Scientist: The target is a fimbrial protein from Enterobacter agglomerans: MSVKNIPIYSKRTTVVILALSTFAVQPGVHAEQKGDERLVEFHGTLRKKPCHVAGGQDINVQFGNIGINRVDGQRYVKPVPYTLTCDEVNKAWSLGLSIKGIPAGFESTALKTSVAGLGIRILQNGKPLQINAVIPVNYQNPPVLQAVPVREEGTVLSEQDFSLTATLVAAYQ

The starting nanobody, numbered sequentially along its chain, is: QVQLQESGGGLVQAGGSLRLSCAASGSISSNYQMTWYRQAPGKQREWVATMNSGGRTLYASSVEGRFTLSRDNAKNTVYLQMNSLKPEDTAVYYCNLVQGGREYWGQGTQVTVSS

Here is the predicted structure of the unmutated complex.
Amino acid sequence: MSVKNIPIYSKRTTVVILALSTFAVQPGVHAEQKGDERLVEFHGTLRKKPCHVAGGQDINVQFGNIGINRVDGQRYVKPVPYTLTCDEVNKAWSLGLSIKGIPAGFESTALKTSVAGLGIRILQNGKPLQINAVIPVNYQNPPVLQAVPVREEGTVLSEQDFSLTATLVAAYQ
Amino acid sequence: QVQLQESGGGLVQAGGSLRLSCAASGSISSNYQMTWYRQAPGKQREWVATMNSGGRTLYASSVEGRFTLSRDNAKNTVYLQMNSLKPEDTAVYYCNLVQGGREYWGQGTQVTVSS
Repeated sequence: MSVKNIPIYSKRTTVVILALSTFAVQPGVHAEQKGDERLVEFHGTLRKKPCHVAGGQDINVQFGNIGINRVDGQRYVKPVPYTLTCDEVNKAWSLGLSIKGIPAGFESTALKTSVAGLGIRILQNGKPLQINAVIPVNYQNPPVLQAVPVREEGTVLSEQDFSLTATLVAAYQ
Repeated sequence: QVQLQESGGGLVQAGGSLRLSCAASGSISSNYQMTWYRQAPGKQREWVATMNSGGRTLYASSVEGRFTLSRDNAKNTVYLQMNSLKPEDTAVYYCNLVQGGREYWGQGTQVTVSS
């Protein structure tokens, strides 16, 4: 065998030829590994941290004295003084807001009050909001909510106190 | 923890303008509502306008188109620009901050609009 060709080409070809001399490679370098297989189960629960409305405090909206003949769905507008605080924020998560309560029979965007024919219309950014409906919201720019007294057409109101309760819910969907 | 200070009230002729300021001190949340209310003598306090932390604004129908909210976040201050003032705008103006389930009130600033 001419050694002249092997040194130059044998760096490329001699690597192949020296690979043929792998007869000296110990098979014992790949010692057989034997053992049992067992299933390892990993379990956990992934959870989103909750959102809080008004820091977990009750929200009180007081209308005071309202004129019986002035209830028109425009007078006596009050803001609903709420804020949102979410322990975790992720733009990929759909945040929903709803006001839960008993709708007035004459208007589905109004909460029923203790007074027949008197409702409290809820506004989202100045527009009527469906009671019990979940709306998508941006955590960094939540809607402004307002409440306004409304009267069923044809109802004669009398002097009396009124009240109602509802729940403002913020949750990831 | 939060203190509110209104300023900019005064006496003005009908058709004139004033700018009210509500400066907040203390720990201001990234989520808040700032509201202006007003109370005329012998009347109940009424809503005027609201701005939230996202910059969303709403106005009472009686002031819409005449009053404008703005803010300077570096100064923690909300402004109420009041144009085309009318005698019926005469009231004590209060600012209100809602954050973290708490309400904070300023002491109010008097606005008087003469005819």

All structures and binding effects here are computational predictions, not experimental measurements.

For the first step, what does R56N do in the binder's CDR2?

Colleague: It is expected to reduce affinity sharply. Arg56 hydrogen-bonds to the target's Asn125 and the backbone of Asn141 and Pro142, and rests against Asn125, Pro143 and Val144. The shorter asparagine makes only a hydrogen bond to Asn141, so in this setting it seems unable to span those loops. The starting design remains the reference.

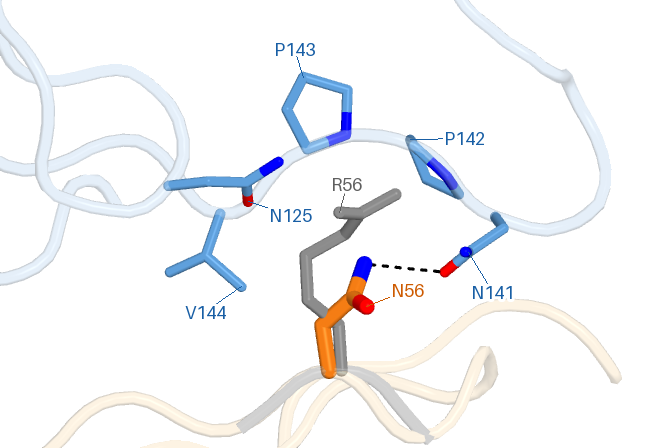
R56N near target Asn125 and Asn141 to Val144, with the old side chain gray, the new one orange and target residues blue. Here and below, any dashes link polar atoms that lie close in one sampled model; a bond that most other predictions lack is treated as absent in the text.

Scientist: What about N31R+E103Q, in CDR1 and CDR3?

Colleague: That ranks higher and becomes the reference. Asn31 had a hydrogen bond to the target's Tyr139. Arg31 lies against that tyrosine and bonds to the backbone of Tyr139 and Leu84, a natural role for a long hydrogen-bond donor. The neutral Gln103 settles against the target's Pro81, which Glu103 only grazed. Nearby, the binder's Thr50 gains contact with Val144, while Arg56 loses Pro143. Either mutation, or both, could account for the improvement.

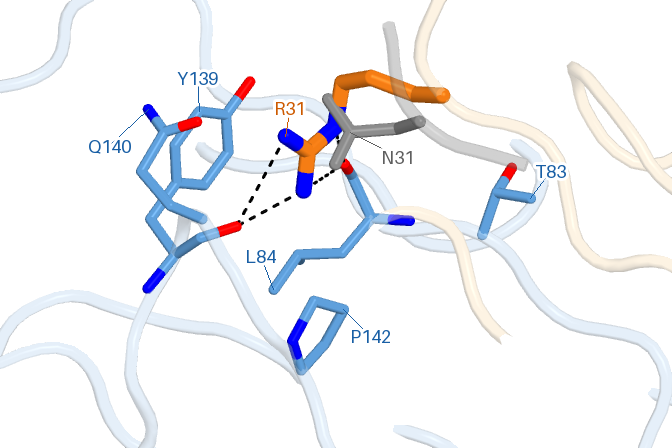
N31R with target Thr83, Leu84, Tyr139, Gln140 and Pro142.

Scientist: How does L58F fare in CDR2?

Colleague: The predicted effect is strongly negative. Leu58 fits against the target's Asn125 and Val144, but with phenylalanine no reliable binding arrangement emerges. Both residues are hydrophobic, so the trouble may be the bulk and rigidity of the ring.

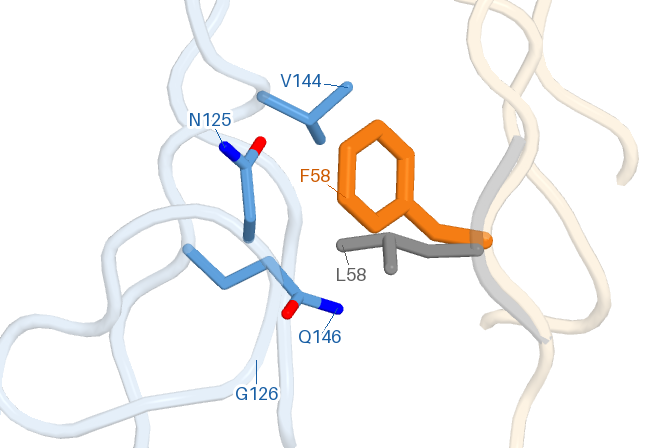
L58F overlaid on the earlier pose, near target Asn125, Val144 and Gln146.

Scientist: And R31M+L58R+V98W, with a mutation in each CDR?

Colleague: It ranks far lower, and the complex is too uncertain to describe. Methionine cannot donate Arg31's hydrogen bonds to the target backbone. Arginine brings a charge to Leu58's place beside Val144, and tryptophan is much bigger than Val98, which sits against the target's Pro81 and Tyr82. Any of these could be responsible.

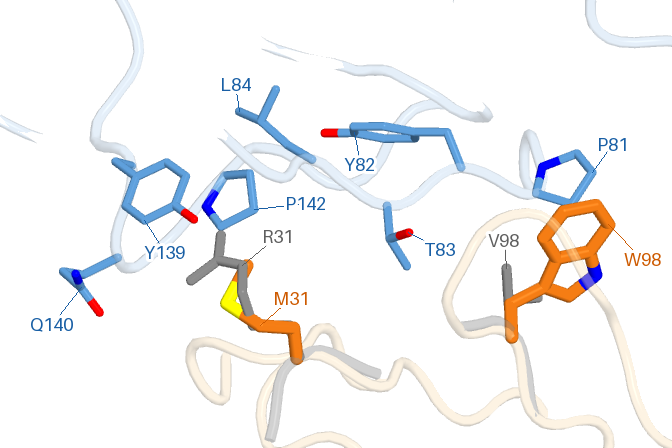
R31M and V98W overlaid on the earlier pose, near target Pro81, Tyr82, Leu84 and Tyr139.

Scientist: Suppose CDR2 takes R56Y+L58F.

Colleague: The pair is expected to reduce affinity greatly, with no dependable pose. It replaces Arg56, which bonds to the target's Asn125 and Asn141, and Leu58 beside Val144. Since L58F was already very unfavorable alone, we learn little about the tyrosine.

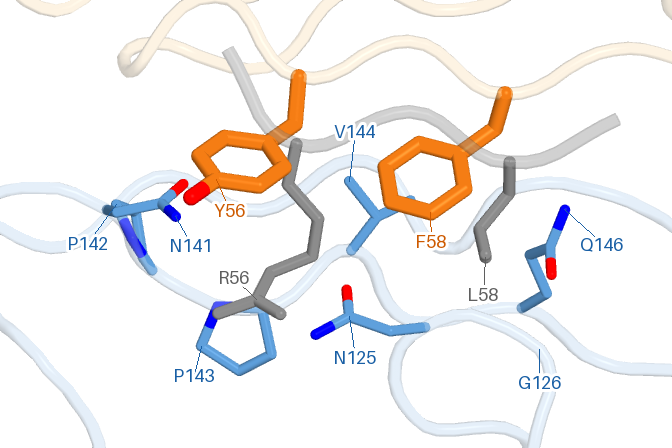
R56Y and L58F near target Asn125, Asn141, Val144 and Gln146.

Scientist: What happens with L58T+V98Q?

Colleague: The predicted effect is negative and large. Thr58 touches the target's Val144 and Gln146 but no longer Asn125. Gln98 bonds to the backbone of Pro81 and trades contact with Tyr82 for Thr83. Although Arg56 gains contacts, the binder's Gln33 loses its bond to Val80, Tyr37 leaves Pro79, and Trp47 leaves Gln146. The new interactions apparently do not make up for the lost ones.

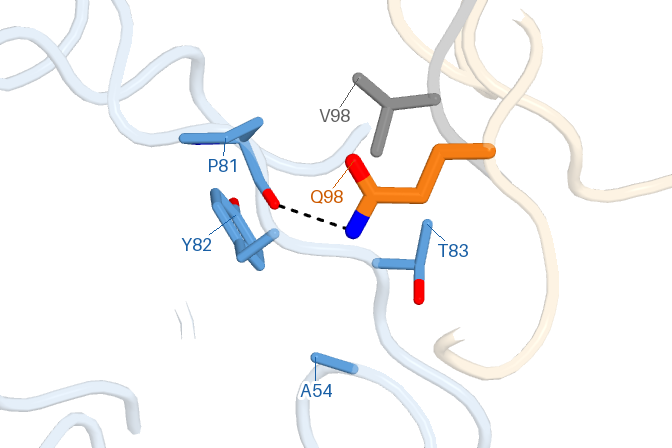
V98Q with target Ala54, Pro81, Tyr82 and Thr83.

Scientist: And L58Q by itself?

Colleague: It is expected to enhance affinity, and becomes the reference. Gln58 keeps leucine's contacts with the target's Asn125 and Val144, reaches Gln146, and adds a hydrogen bond to the Asn125 backbone. A flexible, unbranched chain with an amide tip appears to suit this partly polar patch. The binder's Asn52 and Arg56 also gain bonds, to the Pro143 backbone and Asn141 respectively, though Tyr37, Trp47 and Thr50 give up some packing.

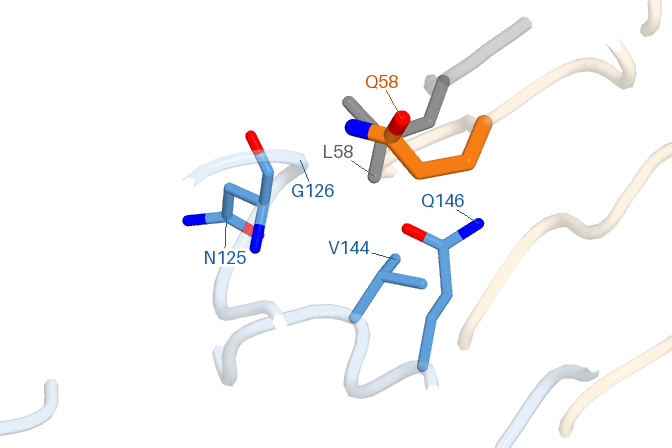
L58Q with target Asn125, Gly126, Val144 and Gln146.

Scientist: Where does Y32L+Q103L, in CDR1 and CDR3, land?

Colleague: It ranks much lower, and the binder cannot be placed reliably. Tyr32 only brushes the target's Thr83, while Gln103 lies against Pro81. Leucine might seem a good partner for proline, and the earlier contacts don't explain so large a drop.

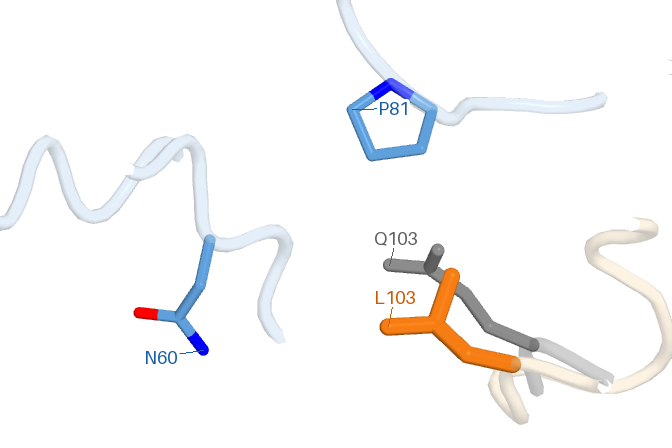
Q103L overlaid on the earlier pose, near target Asn60 and Pro81.

Scientist: What does G101T do in CDR3?

Colleague: Its predicted effect is negative. The backbone of Gly101 hydrogen-bonds to the backbone of the target's Ala54. Threonine loses that bond and leans on the target's Gly55 and Gln57 instead. Glycine may allow a loop shape or close approach that a side chain hinders.

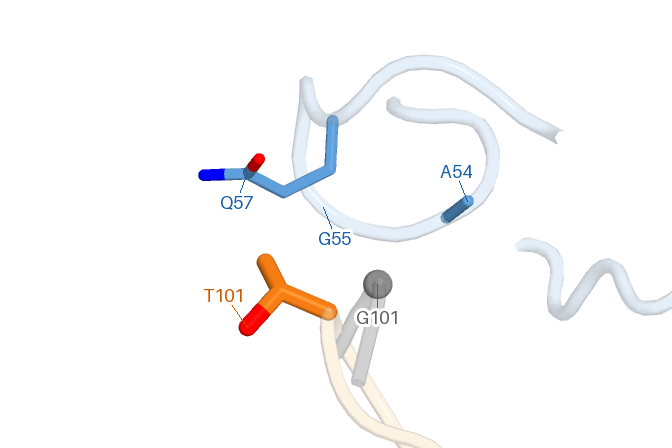
G101T with target Ala54, Gly55 and Gln57.

Scientist: How about Y32N+R56Y?

Colleague: That combination is expected to reduce affinity. Asn32 just skims the target's Thr83, as tyrosine did. Tyr56 lies along Asn125 and Asn141 to Pro143, but lacks arginine's hydrogen bonds to Asn141 and Pro142. Thr50 regains contact with Val144. The missing bonds are a plausible cause, though the mutation at 32 may contribute.

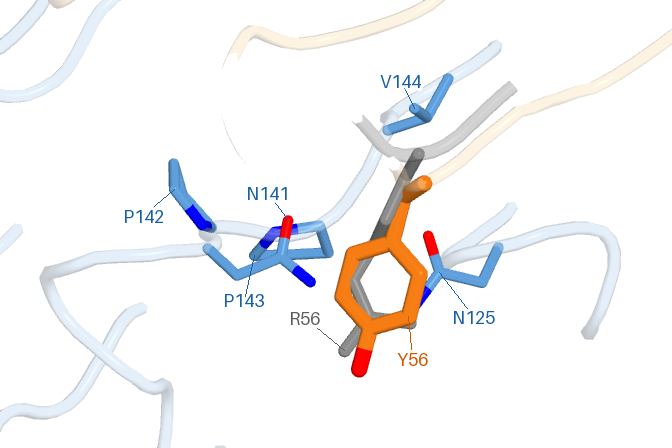
R56Y with target Asn125 and Asn141 to Val144.

Scientist: What comes of S53K in CDR2?

Colleague: It ranks far below the reference and yields no trustworthy pose. Ser53 makes only glancing contact with the target's Pro142, so no substantial interaction is being removed. Perhaps there is no room for a long, charged side chain there.

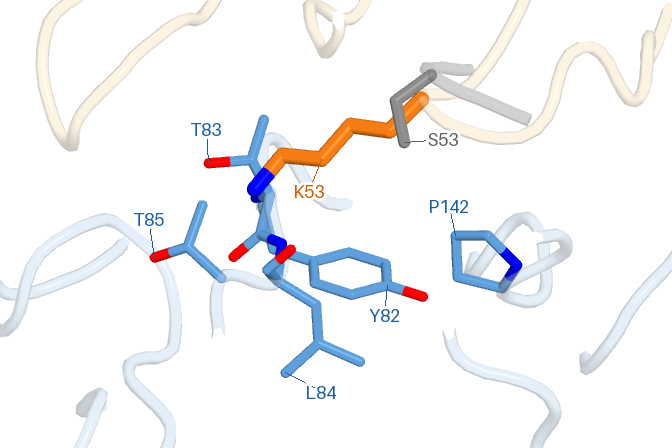
S53K overlaid on the earlier pose, near target Tyr82 to Thr85 and Pro142.

Scientist: And M34W+Q58Y, in CDR1 and CDR2?

Colleague: The predicted effect is heavily negative, and the binding geometry is unresolved. Tyrosine replaces the glutamine that bonds to the target's Asn125, and may share phenylalanine's difficulty at 58. Met34 has no consistent target contact, so any harm from tryptophan might come through the nanobody's own fold.

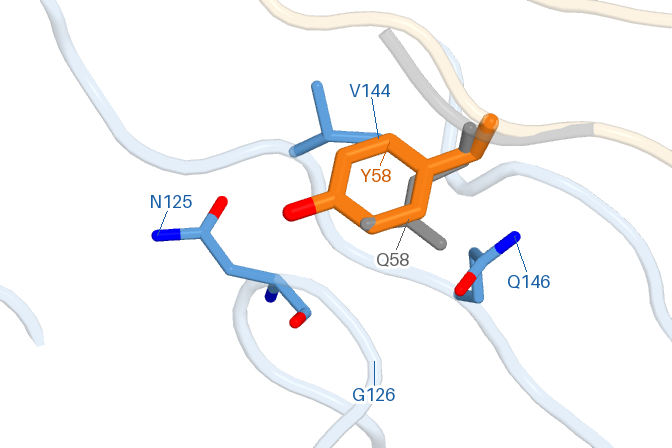
Q58Y with target Asn125, Gly126, Val144 and Gln146.

Scientist: How does Q33I+R56N+G100K compare, across all three CDRs?

Colleague: It ranks lower. Ile33 exchanges glutamine's bond to the backbone of the target's Val80 for packing against Pro81 and Tyr82. Asn56 bonds to Asn141 and Pro142 but loses arginine's contact with Asn125 and Pro143. Lys100, like the glycine before it, stays at the fringe near Ala54, Gln57 and Thr83. The binder's Gly54 gains a bond to Asn141, yet Asn52 loses Pro143 and Val144, and Gln103 loses Pro81. The cost can't be assigned to one mutation.

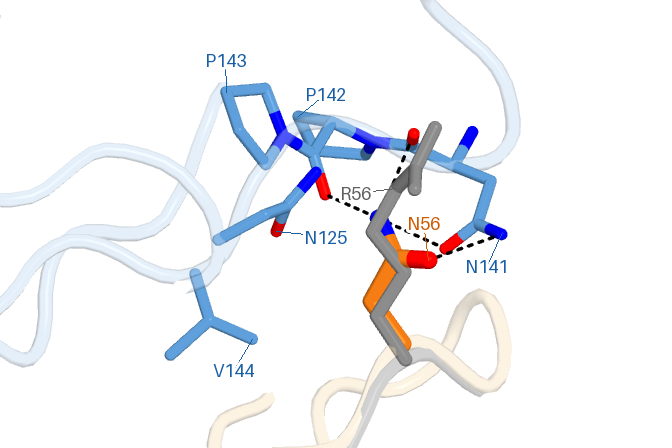
R56N with target Asn125 and Asn141 to Val144.

Scientist: And Y32N+Q33M+R56N?

Colleague: This set is expected to enhance affinity, so it is carried forward as the reference. Asn32 remains marginal beside the target's Thr83. Met33 gives up the Val80 bond and lays its nonpolar chain against Pro81. Asn56 bonds to Asn141 and Pro142, and this time also keeps contact with Asn125 and Pro143. The binder's Asn52 shifts, bonding to Tyr82 and resting on Pro142 while losing its Pro142 bond and Val144 contact, and Thr50 meets Val144 again.

Scientist: So how should we read R56N?

Colleague: As dependent on its surroundings. Asparagine misses Asn125 in both lower-ranking designs that carry it, but reaches it here, perhaps because neighboring residues position the loop differently. The gain belongs to the combination.

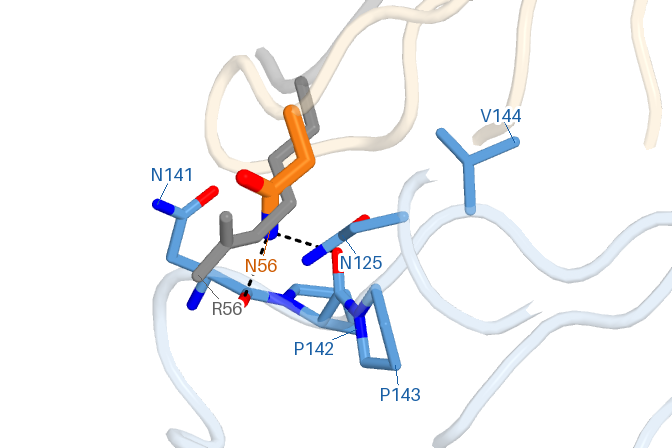
R56N with target Asn125, Asn141, Pro142, Pro143 and Val144.

Scientist: What is the effect of R31W+G101M?

Colleague: It is predicted to be strongly negative, with no credible pose. Tryptophan is unlikely to reproduce Arg31's bonds to the backbone of the target's Leu84 and Tyr139. Methionine adds a side chain where Gly101 meets Ala54, as threonine did. Either could be costly.

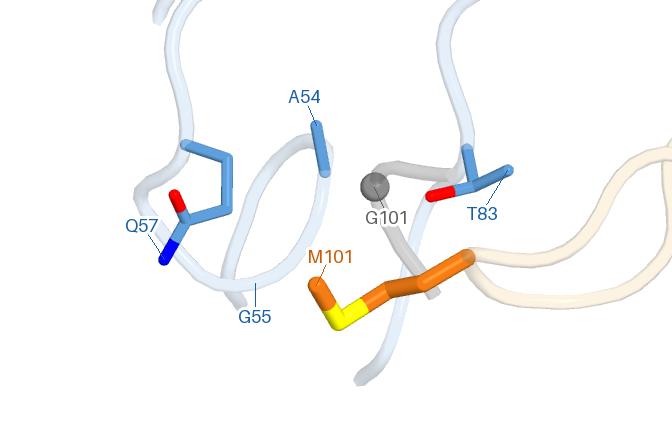
G101M with target Ala54, Gly55, Gln57 and Thr83.

Scientist: How does G54S+G101V+Q103E do?

Colleague: It ranks much lower, leaving the binder's placement uncertain. Serine enlarges the binder's Gly54, at the edge of the target's Gln140 to Pro142. Valine puts a branched side chain at the backbone contact with Ala54, and glutamate restores the original charge beside Pro81. The result agrees with a preference for Gly101 without isolating it.

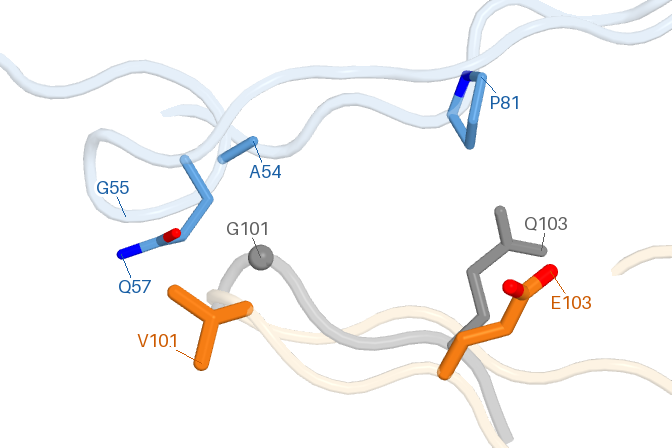
G101V and Q103E with target Ala54, Gly55, Gln57 and Pro81.

Scientist: What about M33V+G54T?

Colleague: A large reduction in affinity is expected, and no pose is convincing. Valine is shorter and more branched than Met33, and may fit the target's Pro81 less well. Threonine could crowd Gln140 to Pro142 or strain CDR2 where glycine sat. We can't separate those possibilities.

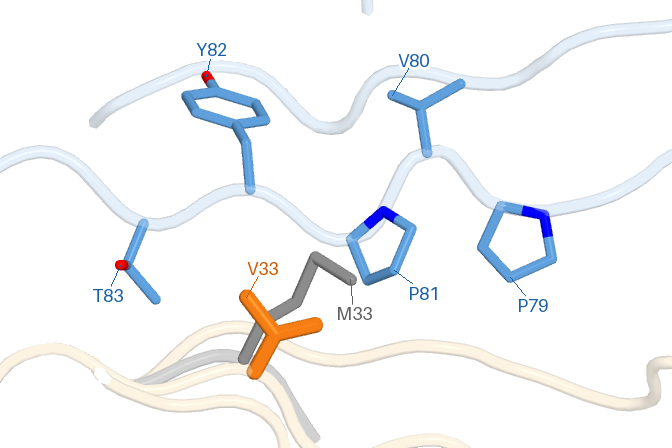
M33V with target Pro79 to Thr83.

Scientist: And T57Y+G101M, in CDR2 and CDR3?

Colleague: That ranks far lower, again without a reliable complex. Thr57 has only a faint contact with the target's Val144, so it says little about tyrosine there. Replacing Gly101 may again disturb the backbone bond to Ala54.

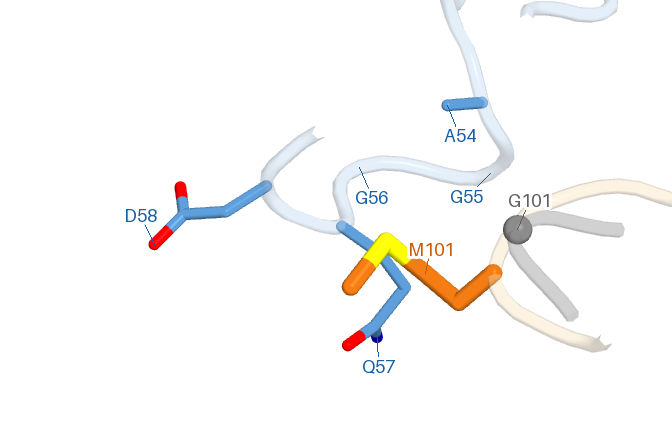
G101M overlaid on the earlier pose, near target Ala54 to Asp58.

Scientist: Which design comes out best overall?

Colleague: The one carrying N31R+Y32N+Q33M+R56N+L58Q+E103Q. It ranks far higher than the start, and its interface is predicted with confidence. Its sequence is: QVQLQESGGGLVQAGGSLRLSCAASGSISSRNMMTWYRQAPGKQREWVATMNSGGNTQYASSVEGRFTLSRDNAKNTVYLQMNSLKPEDTAVYYCNLVQGGRQYWGQGTQVTVSS

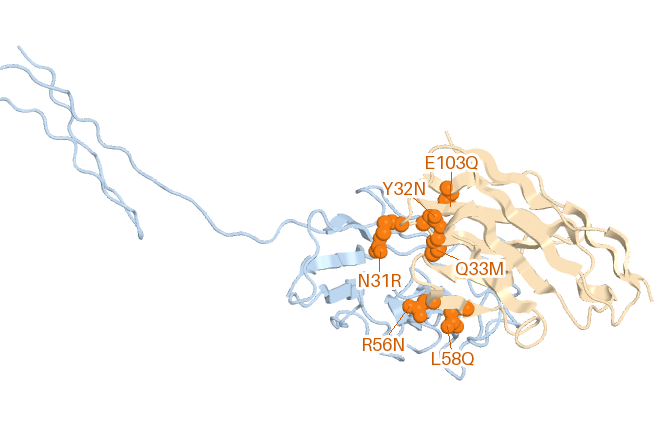
The final complex, with the target pale blue, the binder pale orange and side chains that differ from the start as orange spheres.

Scientist: What does this target want from a binder?

Colleague: The predictions favor hydrogen bonds to its backbone, supported by modest packing. In CDR2, that means amides: Gln58 at the target's Asn125, Asn56 at Asn141 and Pro142, and Asn52 at Tyr82 and Pro143. Asn56 is favored only in the right company; otherwise the longer arginine serves. In CDR1, a long donor, Arg31, reaches Leu84 and Tyr139.

The target's Pro81 is covered by uncharged side chains, Met33, Val98 and Gln103, while the binder's Gly101 pairs with Ala54. The framework contributes too, with Trp47 against Val77 and Pro79, and Gln44 bonding to Asn65.

The predictions disfavor an aromatic ring at binder position 58, lysine at 53 and replacement of Gly101. Replacing Arg31 or the binder's Gly54 also looks risky, although that evidence comes only from combined mutations.